# Designing a minibinder for a Photobacterium thiol:disulfide interchange protein

Target, the Photobacterium thiol:disulfide interchange protein: MKRIYQSFFVVLLAALTLTACTDSKTPQEGDKYSVIPTPMPNLPAVTEIFSLSCGHCRNMESMLPEIKKLTNTKDVNQVHVIFNESAQKAAFIFYAAMVQTDNKPSHKLKEALFAFVQDSPKDMTNEQRQAALTKIFHDNGLKSPYELTKEQQAEVFKMFQQSEAIVRDAALQSVPAFLINGKYLVNTSAHDSLQDMANTITYLKDKK

Starting minibinder: MEKVIVAQRAMLGPALLLLVGSSESEDFKEGMEAFEKYIEKVRKMGLTDEEADDKLYEFGQKILNKVMNQ

Co-folded model of the target and the binder:
């Protein structure tokens, strides 16, 4: 009885120490993040890959200020996907805002663009859609996507090339996604909270 | 030359697509076809890359404006 009880207590203590030694603060490769097939060392520390048509991306946009605070990140580099016709239209809208705002469109403008893409009635004519989009840009003191200069179009094209390269080189399968130091792809769905994800981002920002 | 042509084609496509709503639209098909025919003219003009870039941009804007102002 005492020997069995002492053995069980030692095993239980060892199990507790193993559980305590399982560092919940150290994100693990293959669980919280992966290494992309083709690292891109020229990318900023934190890149978000997203779509204006993606509901989870719209929710993530509202959380970006807190993510930046928790990770001590000044700027999140935002990249729009272009893998189909709908994505290419949305990317053109987003990049038209980017090229006119030094890549820092306001949260208010971004939310209006999410709402335009996601909440517009399906029976709007193309003329109504064009007018609504133009109003959003003009109300923010910007040219509409239809009014870009040649130089602004060239910048949007560079952003399209970056979109294609990032999606390809990361082997990206879903959005939203965070790509850290151009190398580490955060597995967003493996995180139970914003703080948990912020811990992974912070860890990867400092990882070699 | 080819980098300029690739760039201008790649910009006109999404802009026209946004304007007309779908690549199945006759306005999209006609606009892109007209642009490809103009590219062949530009190839024969003996232009610098900058000159070709300007001409392709201007023609792309004409396509967009025609559809916008129907």
């Amino acid at each position: 009885m005492k020997r069995i009880y002492q053995s069980f207590f030692v095993v239980l203590l060892a199990a507790l120490t193993l559980t305590a030694c399982t560092d919940s603060k150290t994100p693990q490769e293959g669980d919280k993040y992966s290494v992309i097939p083709t690292p891109m060392p020229n990318l900023p520390a934190v890149t978000e890959i997203f779509s204006l048509s993606c509901g989870h991306c719209r929710n993530m946009e509202s959380m970006l200020p807190e993510i930046k605070k928790l990770t001590n990140t000044k700027d999140v580099n935002q990249v729009h996907v272009i893998f189909n016709e709908s994505a290419q239209k949305a990317a053109f809208i987003f990049y038209a805002a980017m090229v006119q705002t030094d890549n820092k469109p306001s949260h208010k403008l971004k939310e209006a663009l999410f709402a335009f893409v996601q909440d517009s009635p399906k029976d709007m004519t193309n003329e109504q859609r064009q007018a609504a989009l133009t109003k959003i840009f003009h109300d923010n003191g910007l040219k509409s996507p239809y009014e870009l200069t040649k130089e602004q179009q060239a910048e949007v094209f560079k952003m399209f090339q970056q979109s294609e390269a990032i999606v390809r080189d990361a082997a990206l399968q879903s959005v939203p996604a965070f790509l850290i130091n151009g190398k580490y792809l955060v597995n967003t769905s493996a995180h139970d909270s914003l703080q948990d994800m912020a811990n992974t981002i912070t860890y990867l920002k400092d990882k070699k | 030359m080819e980098k300029v042509i690739v760039a201008q084609r790649a910009m006109l496509g999404p802009a026209l697509l946004l304007l007309v709503g779908s690549s199945e639209s006759e306005d999209f098909k006609e606009g892109m076809e007209a642009f490809e025919k103009y590219i062949e003219k530009v190839r024969k003009m003996g232009l610098t890359d900058e000159e070709a870039d300007d001409k392709l941009y201007e023609f792309g804007q004409k396509i967009l404006n025609k559809v916008m102002n129907q």

All structures here, and all verdicts on whether binding rises, falls or holds, are computed rather than measured.

## 1. A7W, S23K and Y57Q

How would A7W, S23K and Y57Q in the binder alter its interaction with the target? They are predicted to weaken it greatly relative to the starting design, the first baseline.

Originally, binder A7 rests against target F157, and binder S23 hydrogen-bonds to target E85. Binder Y57 lies against target T149, K150 and Q153 and hydrogen-bonds to the target's L148 backbone. The variant cannot be placed reliably, and no single change can be blamed.

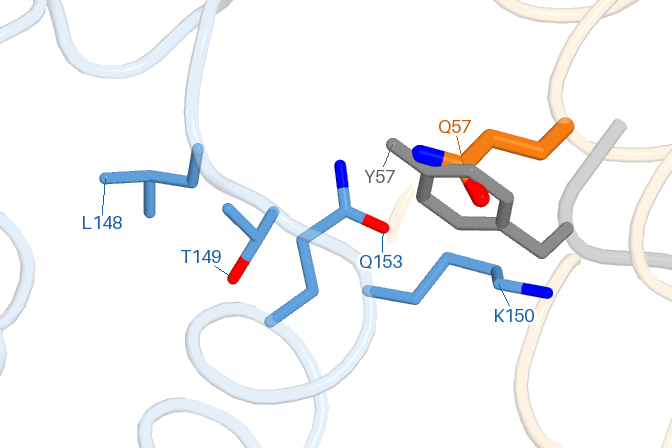
Y57Q near target L148, T149, K150 and Q153, with the old side chain gray, the new one orange and target residues blue. Dashes in these pictures mark polar contacts in a single prediction; the text goes by what most predictions agree on, which may be fewer bonds.

## 2. D54G

Would the D54G variant outcompete the baseline for the target? No, it is predicted to lose by a wide margin.

D54, in the binder's third helix, forms a salt bridge with target K150. No dependable complex emerges with glycine, which removes the charge and may also loosen the helix.

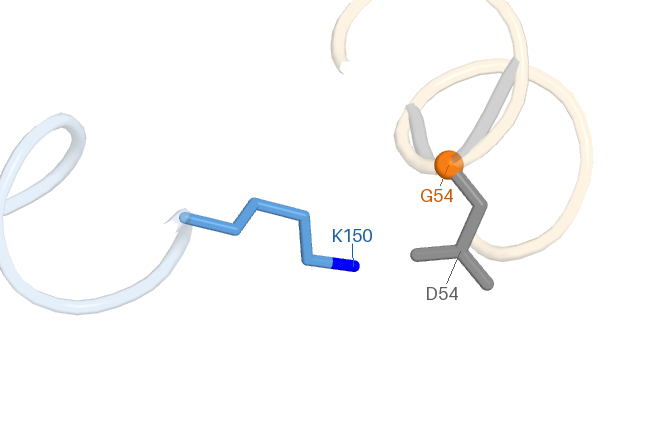
D54G, overlaid on the baseline pose, near target K150.

## 3. A15Y, D54Q and Y57E

With A15Y, D54Q and Y57E, is this a worse binder than the baseline? Yes, its predicted binding is far worse.

The changes put bulk where binder A15 meets target F92, neutralize a partner of target K150, and replace the binder's Y57 ring with an acid. Any could contribute, and the variant's binding arrangement is uncertain.

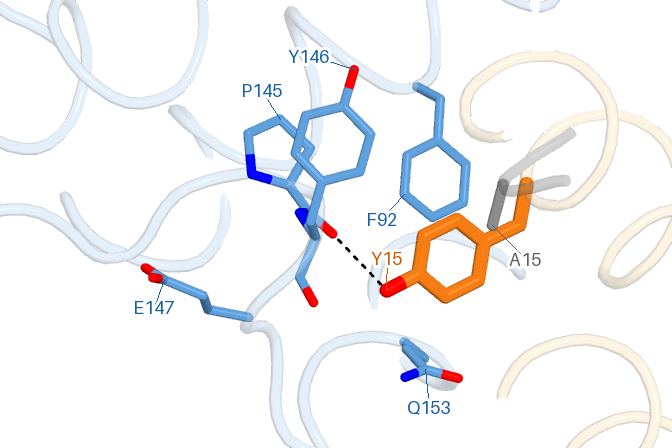
A15Y near target F92, P145, Y146, E147 and Q153.

## 4. Q61Y

How would Q61Y affect the interaction? It is expected to weaken it.

Q61, in the binder's third helix, grazes target Y146 and Q153, while tyrosine grazes Y146 and E147. The ring gains no substantial packing, but such faint contacts do not explain the decline.

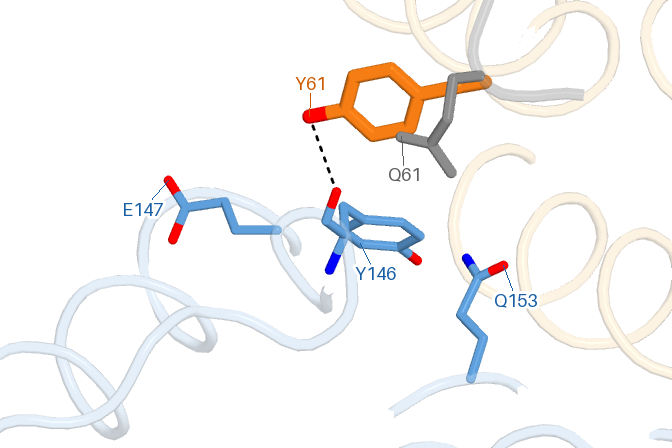
Q61Y near target Y146, E147 and Q153.

## 5. L18Y

Would the L18Y variant outcompete the baseline? No, it is predicted to fall far behind.

L18, in the binder's first helix, nestles among target K89, F92, I93, L133, P145 and Y146. Tyrosine yields no trustworthy pose, suggesting that its rigid, hydroxyl-tipped ring fits this largely hydrophobic pocket poorly.

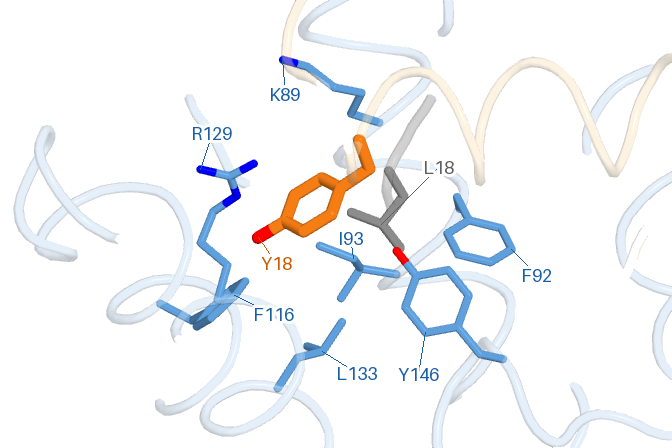
L18Y among target K89, F92, I93, F116, R129, L133 and Y146.

## 6. Y57H

Does Y57H leave a worse binder than the baseline? No, predicted binding is about the same, and the baseline keeps Y57.

Histidine still lies against target T149 and K150. It gives up the hydrogen bond to the target's L148 backbone and makes one to Q153, plausibly an even trade.

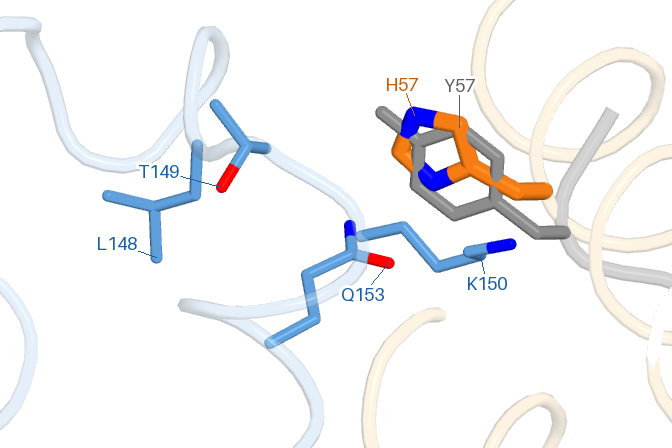
Y57H near target L148, T149, K150 and Q153.

## 7. G21Q

What would G21Q do to the interaction? It is predicted to weaken it sharply.

G21, in the loop after the binder's first helix, hydrogen-bonds through its backbone to target K89. The variant has no reliable placement. Glycine may allow a turn that residues with side chains adopt less easily.

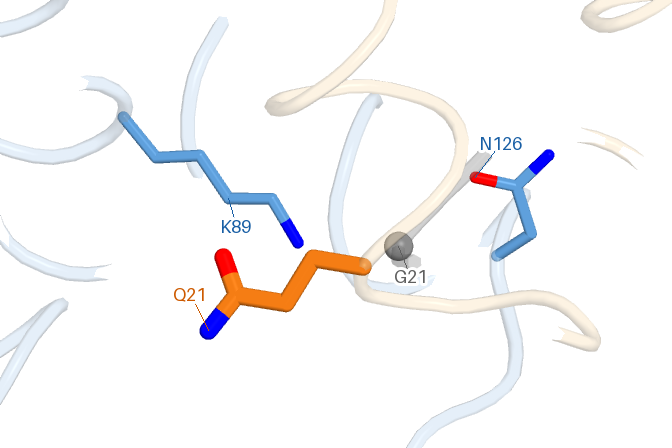
G21Q near target K89 and N126.

## 8. Q8D, L17N and Y57E

Would a design with Q8D, L17N and Y57E outcompete the baseline? No, it is expected to lose heavily.

In the baseline, binder Q8 skims target K150 and Q153, and binder L17 leans on target E85 and K89. Replacing L17 and the binder's Y57 ring with polar groups probably costs packing, but the new contacts are uncertain and the three effects cannot be separated.

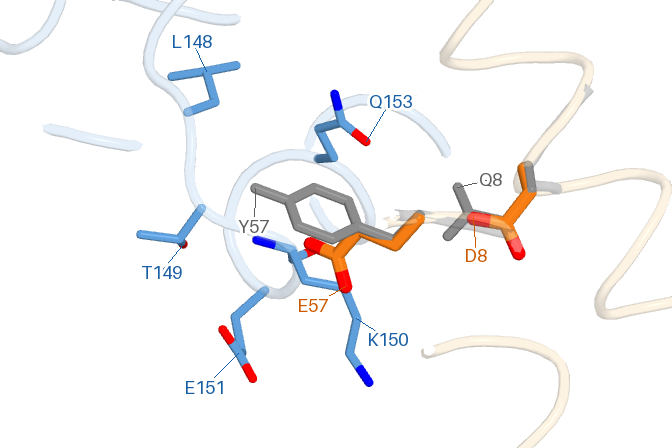
Y57E and Q8D, overlaid on the baseline pose, near target L148, T149, K150, E151 and Q153.

## 9. G13K

After G13K, is the binder worse than the baseline? No, it is predicted to bind far better and becomes the new baseline.

Neither residue at this position in the binder's first helix touches the target consistently, but binder M11 gains contact with target F160. The benefit may be indirect: lysine favors a helix more than glycine does and could steady the binding face.

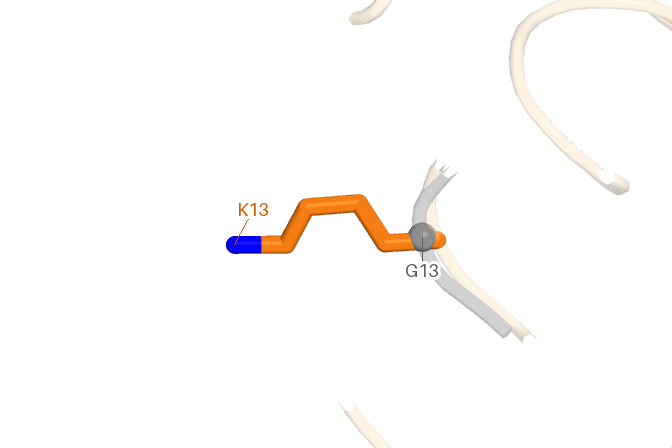
G13K, with no target residue close enough to be drawn.

## 10. L19Q

How would L19Q alter the interaction? It is predicted to weaken it, so the baseline keeps L19.

Near the end of the binder's first helix, L19 sits against target Q130 and Y146. Glutamine retains only Y146, and binder L18 loses contact with target K89. A polar amide may sit poorly beside the target's ring and disturb neighboring packing.

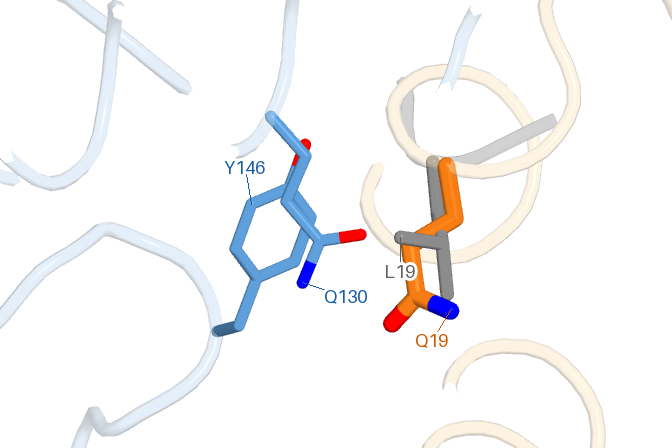
L19Q near target Q130 and Y146.

## 11. Q8M, V20I and D54Y

Would a design with Q8M, V20I and D54Y outcompete the baseline? No, it is predicted to trail by a long way.

Binder M8 reaches target F157, but I20 lacks V20's backbone hydrogen bond to target N126, and Y54 forfeits the salt bridge to target K150. The binder shifts, bringing its K3 near the like-charged target R168. Its A10, M11 and P14 lose contact with target F157, Q153 and F92, respectively. Which change drives this is unresolved.

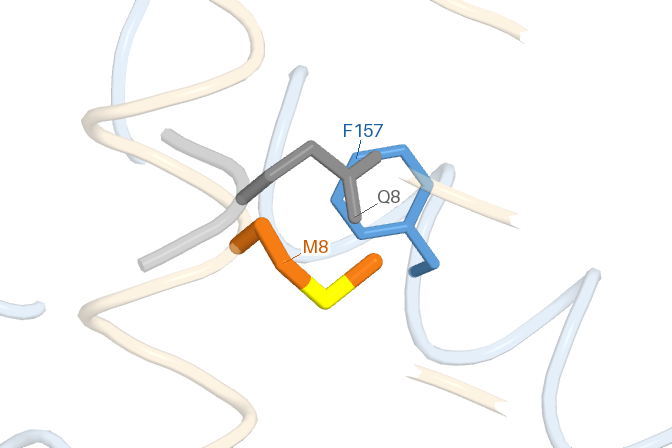
Q8M near target F157, with the old binder overlaid on the new pose.

## 12. Y57F

Does Y57F make a worse binder than the baseline? No, predicted binding improves, and Y57F joins G13K in the baseline.

Phenylalanine keeps the ring against target T149, K150 and Q153 without the hydrogen bond to the target's L148 backbone. Ring packing seems to matter most here, consistent with histidine being tolerated. The hydroxyl's bond may not have repaid the cost of shedding water.

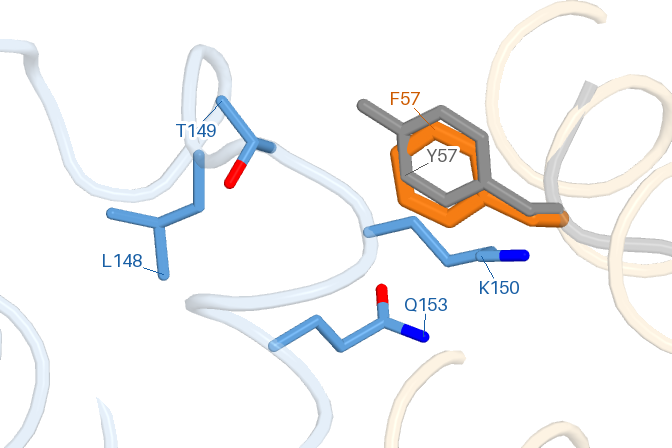
Y57F near target L148, T149, K150 and Q153.

## 13. A15I

What would A15I do to the interaction? It is expected to weaken it.

Isoleucine keeps alanine's contact with target F92 and also reaches target Q153, which loses its hydrogen bond with binder Q8. Extra bulk probably crowds this spot, a reading that also fits the design containing A15Y.

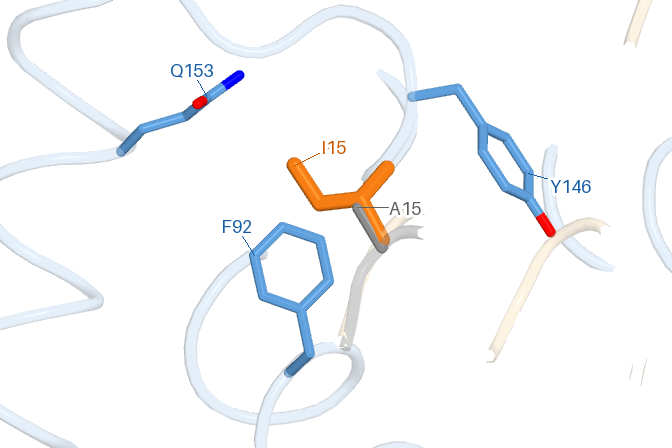
A15I near target F92, Y146 and Q153.

## 14. L18D

Would the L18D variant outcompete the baseline? No, it is predicted to lose decisively.

In the current baseline, binder L18 touches target K89, I93, L133 and Y146. Aspartate loses L133 but forms a salt bridge and backbone hydrogen bond with target R129, plus a hydrogen bond to Y146. Meanwhile, binder Q8 loses its bond to target Q153, and binder M11 parts from target V156 and F160. The new bonds probably cannot offset putting a charge in a greasy pocket.

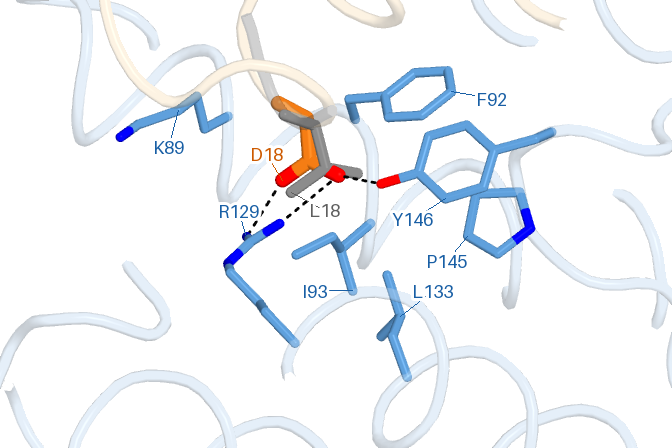
L18D among target K89, F92, I93, R129, L133, P145 and Y146.

## 15. G21Y, S22E and D54A

With G21Y, S22E and D54A, is the binder worse than the baseline? Yes, its modelled binding is far worse.

Binder Y21 keeps the backbone bond to target K89 and meets target R129. However, target E85 loses its light contact with binder position 22 and its bond to the binder's S23 backbone. Binder A54 cannot form the salt bridge to target K150, and binder L18 swaps target L133 for F92. Loop distortion and the missing charge could both contribute.

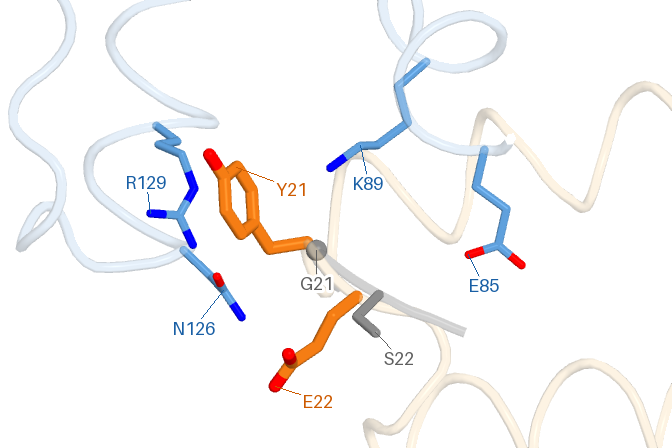
G21Y and S22E near target E85, K89, N126 and R129.

## 16. V6I, L19A and D27L

How would V6I, L19A and D27L affect the interaction? They are predicted to strengthen it, and all three are kept.

Binder I6, like valine, only brushes target F157, and binder position 27 has no lasting target contact either way. Binder A19 gives up packing against target Q130 and Y146 but keeps its backbone bond to Q130, while binder L64 now reaches Y146. Alanine may make room without adding glutamine's polarity, though no change can be credited alone.

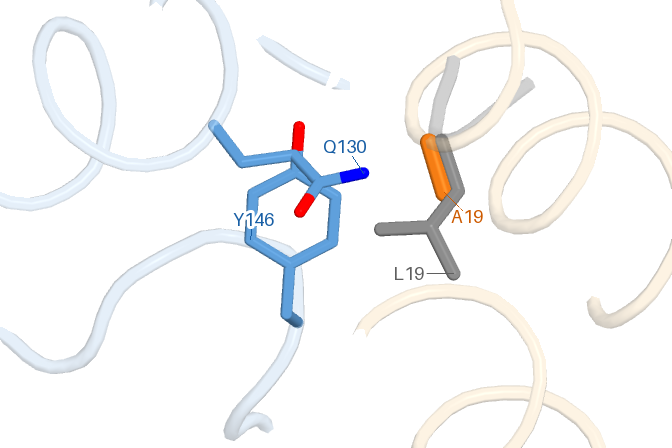
L19A near target Q130 and Y146.

## What this target wants

The best design carries V6I, G13K, L19A, D27L and Y57F: MEKVIIAQRAMLKPALLLAVGSSESELFKEGMEAFEKYIEKVRKMGLTDEEADDKLFEFGQKILNKVMNQ

It is predicted to bind far better than the start, with a confidently modelled interface.

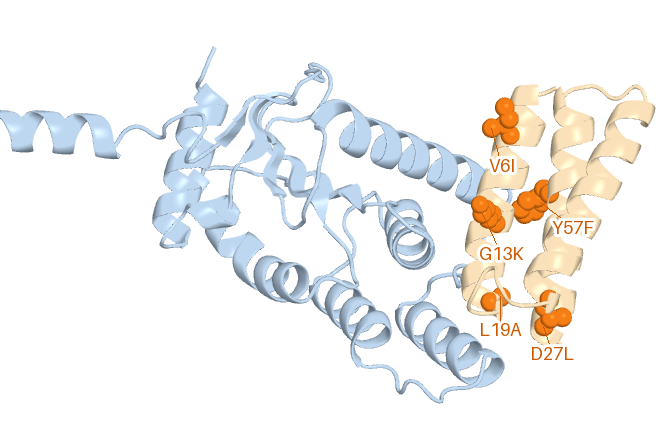
The final complex, with the target pale blue, the binder pale orange and side chains that differ from the start as orange spheres.

The predictions favor a hydrophobic face on the binder's first helix, with A7, A10, M11, P14 and a small A15 covering target F92, V156, F157 and F160. They favor leucine at binder position 18, against target I93, L133, P145 and Y146, and lysine over glycine at binder position 13. Binder L17, G21 and S23 together hold target E85 and K89.

On the binder's third helix, they favor phenylalanine at 57 and acids around target K150, supplied by E50, D53 and D54. Binder Q61, L64 and M68 engage target Y146.

The predictions argue against bulk at binder position 15, tyrosine or aspartate at 18, glutamine at 19 and tyrosine at 61, and against replacing G21 or removing the acid at 54.